# Minibinder changes against an archaeal DUF2007 protein

The target was a DUF2007 domain-containing protein from Archaea.

Target sequence: MYRVFRLPPSRANALDLLLKDDLVGRQSIVSRDARSLGVAGDGTLVLVEGSDAGVGRAEALLKDIATVLPVSEAETAYGRFRSQDDDAASGMGLIFGV

Starting binder: GIIEEIEKLLDEAYELIKRYLKSEAVDSEILNFLIEVRSVIYRAVRRAAEEDDEEELEKYKEYLKGFRDFLEELLEEVEEEENQ

Computed backbone of the complex, before any changes:
Amino acid sequence: MYRVFRLPPSRANALDLLLKDDLVGRQSIVSRDARSLGVAGDGTLVLVEGSDAGVGRAEALLKDIATVLPVSEAETAYGRFRSQDDDAASGMGLIFGV
Amino acid sequence: GIIEEIEKLLDEAYELIKRYLKSEAVDSEILNFLIEVRSVIYRAVRRAAEEDDEEELEKYKEYLKGFRDFLEELLEEVEEEENQ
Repeated sequence: MYRVFRLPPSRANALDLLLKDDLVGRQSIVSRDARSLGVAGDGTLVLVEGSDAGVGRAEALLKDIATVLPVSEAETAYGRFRSQDDDAASGMGLIFGV
Repeated sequence: GIIEEIEKLLDEAYELIKRYLKSEAVDSEILNFLIEVRSVIYRAVRRAAEEDDEEELEKYKEYLKGFRDFLEELLEEVEEEENQ
């Protein structure tokens, strides 16, 4: 399961809240500036992916801080996050490969 | 098996990242990089497990070992400075 959240510019540091939670912090958490993903609007997009319980708890933690992207926008953003994973994986092979 | 080994390495990386987050030397750009590395590997491993791609799983297990070593070295430097 995944959800994509939009953090307003004033709350871009909410990532600490997710990381400190023992359930949410163990999920996949990636943040990108909306412009860096080519997504309309301002602020930061946060992708949380993992167990249903972990993603649901992330949504609860962020309910007064962020908005959840509608399904169609979330699918677009997820594809953009996935596209950037290939570039990151290439760098990992050079740095963390044996 | 290999899935359990990877899950353990992912948990170890999370604990090390959390120690870095709580340190006095935490830098937000470094923290975001660390989280991204773990998270990209997490998603890649999920895909490899769904496809039964053992070669890919073995690749990411080795990446996680290297990442753990990097995290341990980072924390040693940060914690040594705090003790001075």

All structures and binding effects here were predicted from computer models of the interface, not measured.

## Round 1: Tyr14→Asp

With Tyr14→Asp introduced, the binder's predicted affinity fell sharply. In the binder's first helix, Tyr14 had hydrogen-bonded to the backbone of target Leu19 and Asp21 while resting against Gly25 and Arg26. The variant had no reliable docking position, probably because aspartate offered neither the reach nor the broad ring. The starting design remained the parent sequence.

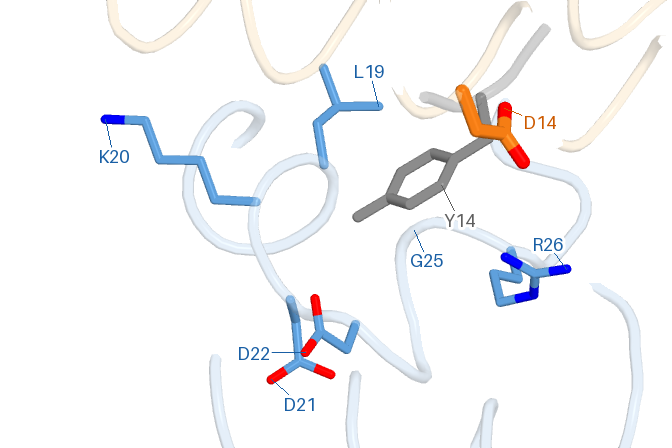
Tyr14→Asp near target Leu19, Asp21, Gly25 and Arg26, with the old side chain gray, the new one orange and target residues blue. In every panel, a dashed line is a polar contact in that particular model; a bond that most other predictions lack is treated as absent in the text.

## Round 2: Glu29→Gly, Ser39→Gly and Arg43→Lys

My reading of the prediction is that these second-helix changes left binding about the same, so the parent sequence stayed. Position 29 had no lasting contact either way. Gly39 lost serine's contacts with target Ile29 but retained the backbone hydrogen bond to Ser28. Lys43 gave up a hydrogen bond to target Ser28, yet its positive charge preserved the salt bridge to Asp85.

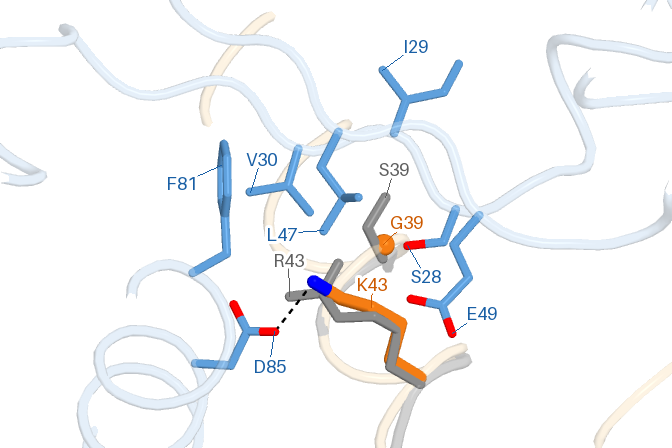
Arg43→Lys and Ser39→Gly with target Ser28, Ile29, Glu49 and Asp85.

## Round 3: Tyr14→Ile and Ile41→Val

With this pair in place, the modelled target was engaged far worse than by the parent sequence. Ile14 reached only target Gly25 and had no hydroxyl to replace tyrosine's hydrogen bonds. Val41, in the second helix, still met target Met92, although binder Val40 no longer did. Given round 1, I suspected the missing tyrosine most. Both changes were dropped.

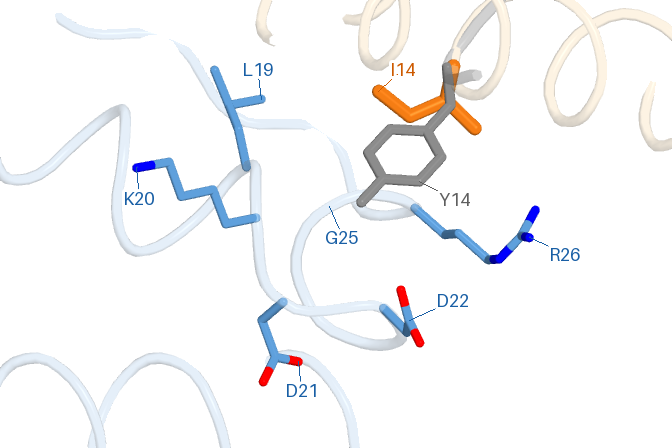
Tyr14→Ile with target Leu19, Asp21, Gly25 and Arg26.

## Round 4: Tyr63→Gly

With Tyr63→Gly introduced, predicted affinity held roughly steady, and the change was not kept. This third-helix tyrosine had covered target Met92, Gly93, Phe96 and Gly97, whereas glycine only grazed Phe96 and Val98. Binder Phe33 gained contact with target Ile95, which may have compensated. The ring looked dispensable despite its broad footprint.

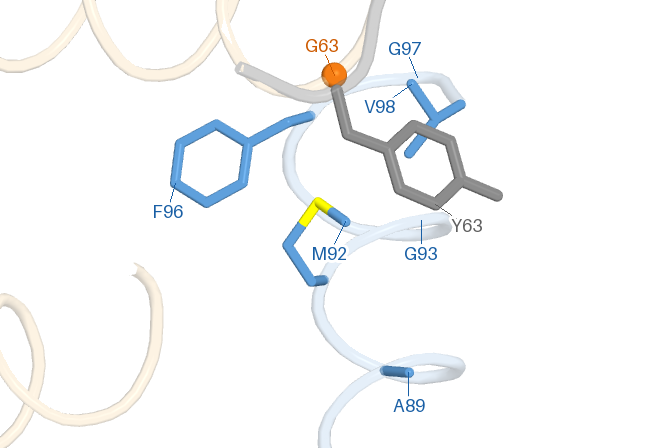
Tyr63→Gly with target Met92, Gly93, Phe96 and Val98.

## Round 5: Arg38→Leu and Arg46→Phe

My guess from the model is that these second-helix changes greatly weakened binding. Arg38 had hydrogen-bonded to the backbone of target Arg26 and Gln27, and Arg46 had formed a salt bridge with target Glu49. Neither nonpolar side chain could supply those interactions, and the binder's placement became uncertain. The parent sequence stood.

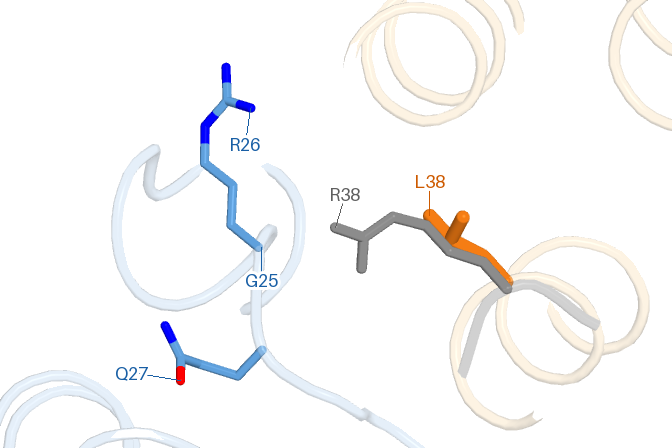
Arg38→Leu beside target Gly25, Arg26 and Gln27.

## Round 6: Arg46→His and Phe70→Arg

With these two in place, the target was predicted to be engaged about as well as by the parent sequence, which was retained. His46 lost the bridge to target Glu49, while Arg70, in the third helix, still lay against target Phe96 as phenylalanine had. The bridge therefore seemed optional, pointing to position 38 as the likelier problem in round 5.

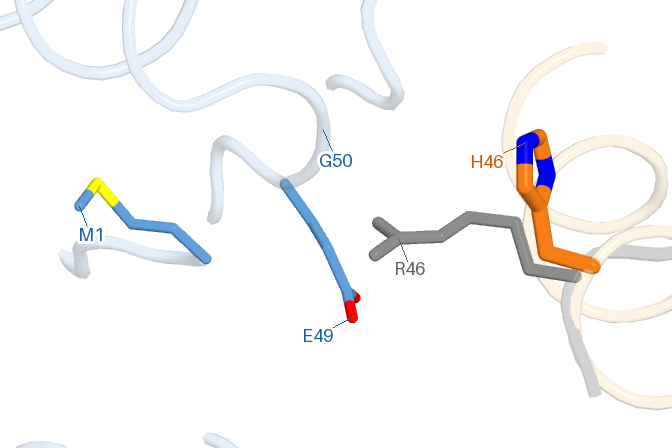
Arg46→His near target Met1, Glu49 and Gly50.

## Round 7: Leu31→Arg, Arg38→Gln and Arg47→Ala

With this second-helix trio introduced, computed affinity dropped steeply, and no dependable complex emerged. Leu31 had made a hydrophobic contact with target Leu19, an awkward neighbour for a new charge. Gln38 could still donate hydrogen bonds but was shorter than arginine, and Ala47 removed a positive charge near target Arg82. Their effects could not be separated, and all were discarded.

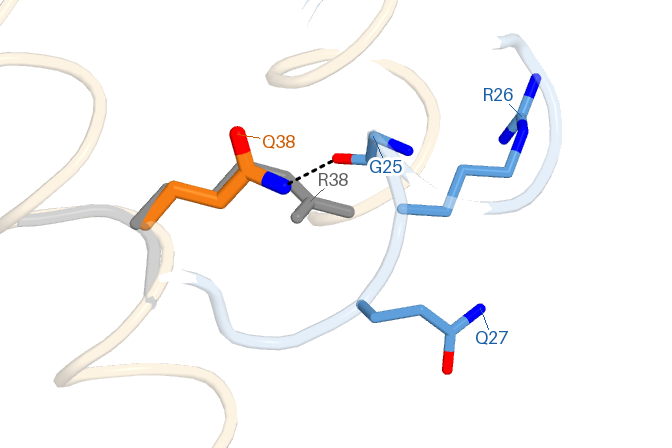
Arg38→Gln beside target Gly25, Arg26 and Gln27.

## Round 8: Val40→Arg and Arg47→Asp

I read the prediction as showing essentially unchanged binding for this pair. Arg40 traded valine's contact with target Met92 for a salt bridge to Asp85, but sat near the positive Arg32. Asp47 turned a like-charge encounter with target Arg82 into another bridge. Unfavorable charge pairings also appeared elsewhere, perhaps cancelling the gains. Neither change was carried forward.

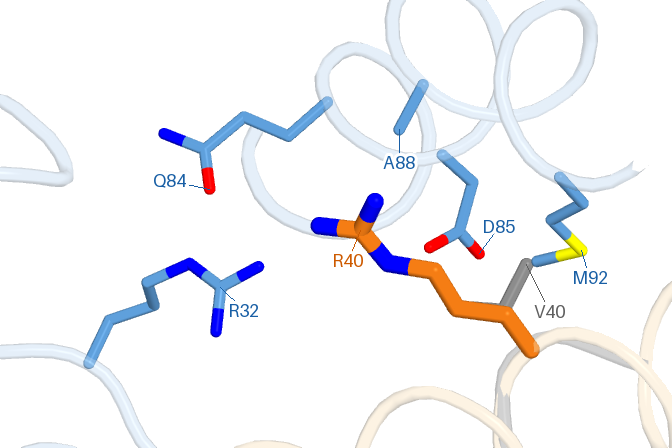
Val40→Arg among target Arg32, Asp85, Ala88 and Met92.

## Round 9: Tyr42→Pro and Arg43→Phe

With these changes in place, modelled engagement was much poorer than with the parent sequence, and both were rejected. Tyr42 had rested on target Ser28 and Gly50, while Arg43 had bonded to target Ser28 and Asp85. The variant could not be placed with any certainty. Proline lacks a backbone NH, so it may well have distorted the second helix.

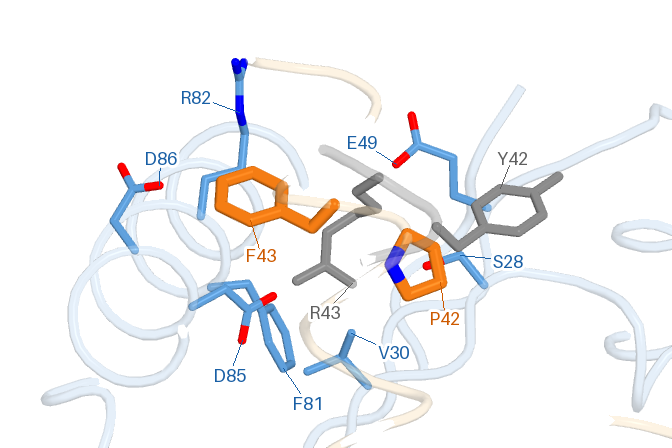
Arg43→Phe and Tyr42→Pro with target Ser28, Glu49 and Asp85.

## Round 10: Glu62→Arg, Tyr63→Leu and Phe67→Leu

With these third-helix changes introduced, predicted affinity rose, giving a new parent sequence. Position 62 shifted from brushing target Phe96 to brushing Val98. Leu63 met target Met92 and Val98, Leu67 kept the contact with Phe96, and binder Phe33 now reached target Ile95 and Phe96. Smaller hydrophobic side chains may have let this greasy patch settle better, though no change could be credited alone.

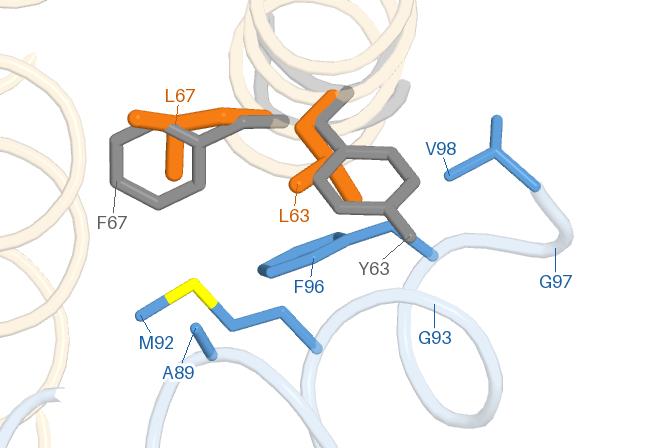
Tyr63→Leu and Phe67→Leu with target Met92, Phe96 and Val98.

## Round 11: Lys18→Tyr, Ser39→Gly and Ala44→Leu

My take on the model is that this combination strengthened binding, and it became the parent sequence. In the first helix, Tyr18 exchanged lysine's salt bridge with target Asp22 for contact with Lys20. Gly39 retained the backbone bond to target Ser28, and Leu44 reached target Asp85, where alanine had made no lasting contact. Binder Arg47 also gained a bridge to target Asp86, although Tyr14 lost its bond to target Asp21. The added surface of the larger side chains plausibly helped.

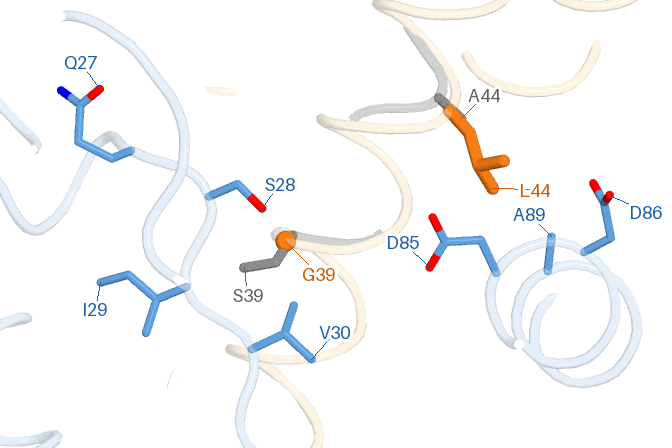
Ser39→Gly and Ala44→Leu with target Ser28, Ile29 and Asp85.

## Round 12: Glu36→Asn

With Glu36→Asn in place, the target was predicted to be engaged better than by the parent sequence, so the change was adopted. This second-helix glutamate had formed a salt bridge with target Arg32. The shorter asparagine instead sat against target Val30 and hydrogen-bonded to the backbone of Ser31. Binder Tyr14, Ile17 and Leu21 gained contact with target Leu19, while binder Leu31 lost it. A bond to the strand's backbone may have seated the helix better than one to a flexible side chain.

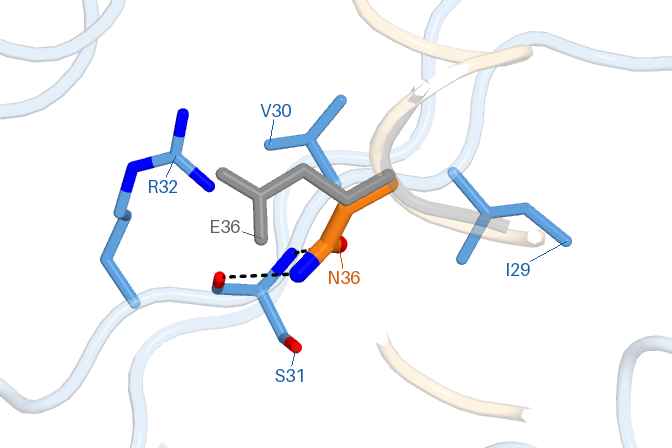
Glu36→Asn beside target Val30, Ser31 and Arg32.

## Round 13: Arg38→Trp

With Arg38→Trp introduced, predicted affinity fell a long way, and arginine stayed. Tryptophan still leaned on target Arg26 but lost the hydrogen bonds to the Arg26 and Gln27 backbone. Binder Tyr14 also lost its bond to target Leu19. This isolated change suggested that bulk could not replace arginine's long reach and hydrogen-bond donors, consistent with rounds 5 and 7.

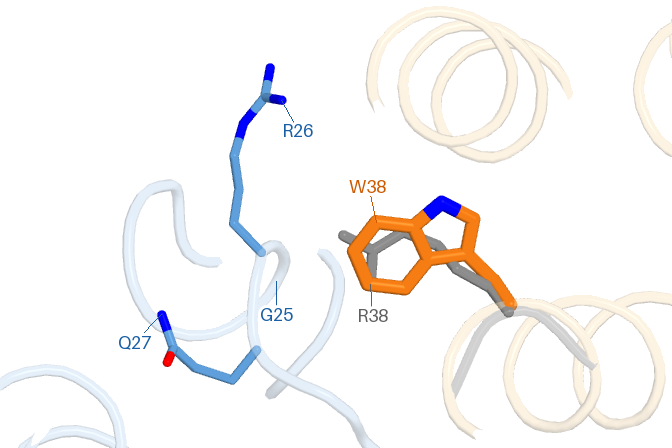
Arg38→Trp beside target Gly25, Arg26 and Gln27.

## Round 14: Asn36→Asp, Val40→Ile and Arg43→Trp

My guess from the prediction is that these changes made little difference to binding, and the parent sequence remained. Asp36 kept the backbone bond to target Ser31, and Ile40 kept valine's contacts. Trp43 gave up the bridge to target Asp85 and the contacts with Leu47 and Glu49, lying instead along Arg82, Asp85 and Asp86. Tolerance of an aromatic here made proline the stronger suspect in round 9.

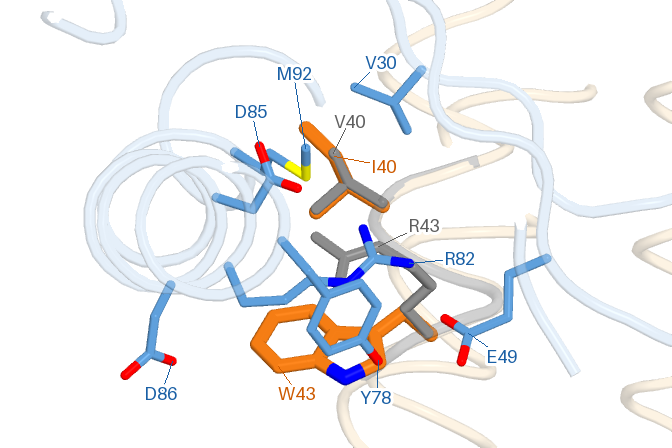
Arg43→Trp and Val40→Ile with target Val30, Arg82, Asp85 and Met92.

## Round 15: Ile35→Val and Val37→Ser

With this second-helix pair in place, modelled engagement improved on the parent sequence, and both were kept. Val35 preserved isoleucine's contacts with target Leu15, Leu19 and Ile29. Ser37 still met target Met92 but no longer Phe96. Binder Tyr18 and Leu31 gained contact with target Leu19, and Leu31 also reached Leu15. Trimming may have allowed a closer fit, though the changed residues' own contacts did not explain the gain.

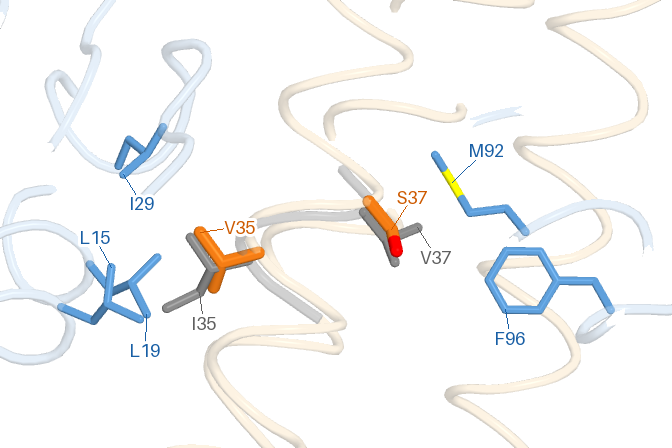
Ile35→Val and Val37→Ser with target Leu15, Leu19, Ile29, Met92 and Phe96.

## Round 16: Asp11→Ser and Gly39→Met

With these changes introduced, computed affinity fell heavily, leaving no trustworthy binding arrangement, and neither was kept. Ser11, in the first helix, could not reproduce aspartate's salt bridge with target Arg26. Met39 put a long side chain where the binder's backbone had bonded to target Ser28, which probably caused crowding. Either change could have been responsible.

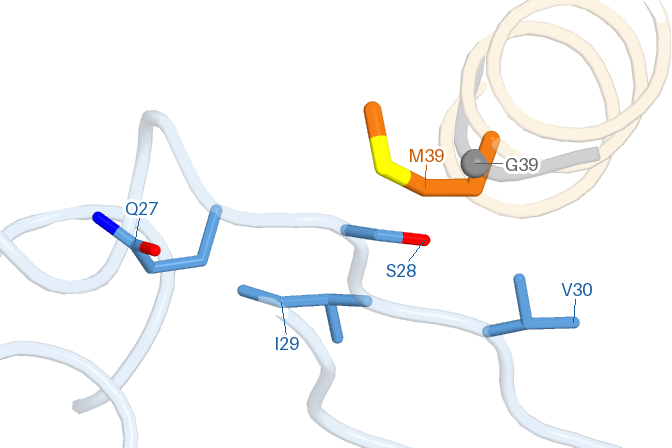
Gly39→Met near target Gln27, Ser28, Ile29 and Val30.

## The final design

The best design came from round 15 and was predicted to bind far better than the start, with a confidently modelled interface. It carried Lys18→Tyr, Ile35→Val, Glu36→Asn, Val37→Ser, Ser39→Gly, Ala44→Leu, Glu62→Arg, Tyr63→Leu and Phe67→Leu.

Final binder: GIIEEIEKLLDEAYELIYRYLKSEAVDSEILNFLVNSRGVIYRLVRRAAEEDDEEELEKYKRLLKGLRDFLEELLEEVEEEENQ

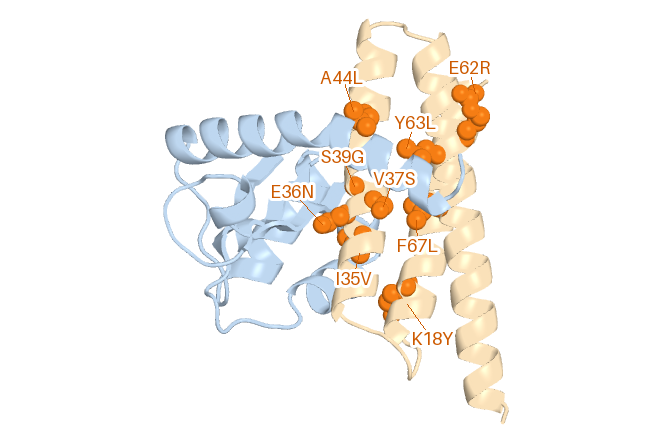
The final complex, with the target pale blue, the binder pale orange and side chains that differ from the start as orange spheres.

## What this target wants from a binder

Above all, the predictions favored hydrogen bonds to the target's backbone. Binder Tyr14 bonded to target Leu19, and binder Arg38 to target Arg26 and Gln27; every variant replacing either fared much worse. Along the target's strand, the models favored a small residue at binder position 39, opposite Ser28, and a short polar one at 36, such as Asn or Asp, opposite Ser31.

They also favored hydrophobic cover for target Leu15 and Leu19, supplied by binder residues including Ile17, Tyr18, Leu21, Leu31 and Val35. Binder Phe33, Ile41, Leu63 and Leu67 covered the target patch around Met92 and Phe96, where large rings at 63 and 67 appeared unnecessary.

Salt bridges from binder positions 18, 36, 43 and 46 looked negotiable, though the one from Asp11 to target Arg26 would be prudent to keep. The clearest thing to avoid was losing Tyr14 or Arg38. Bulk at 39 and proline at 42 also looked risky, although each was tested only alongside another change.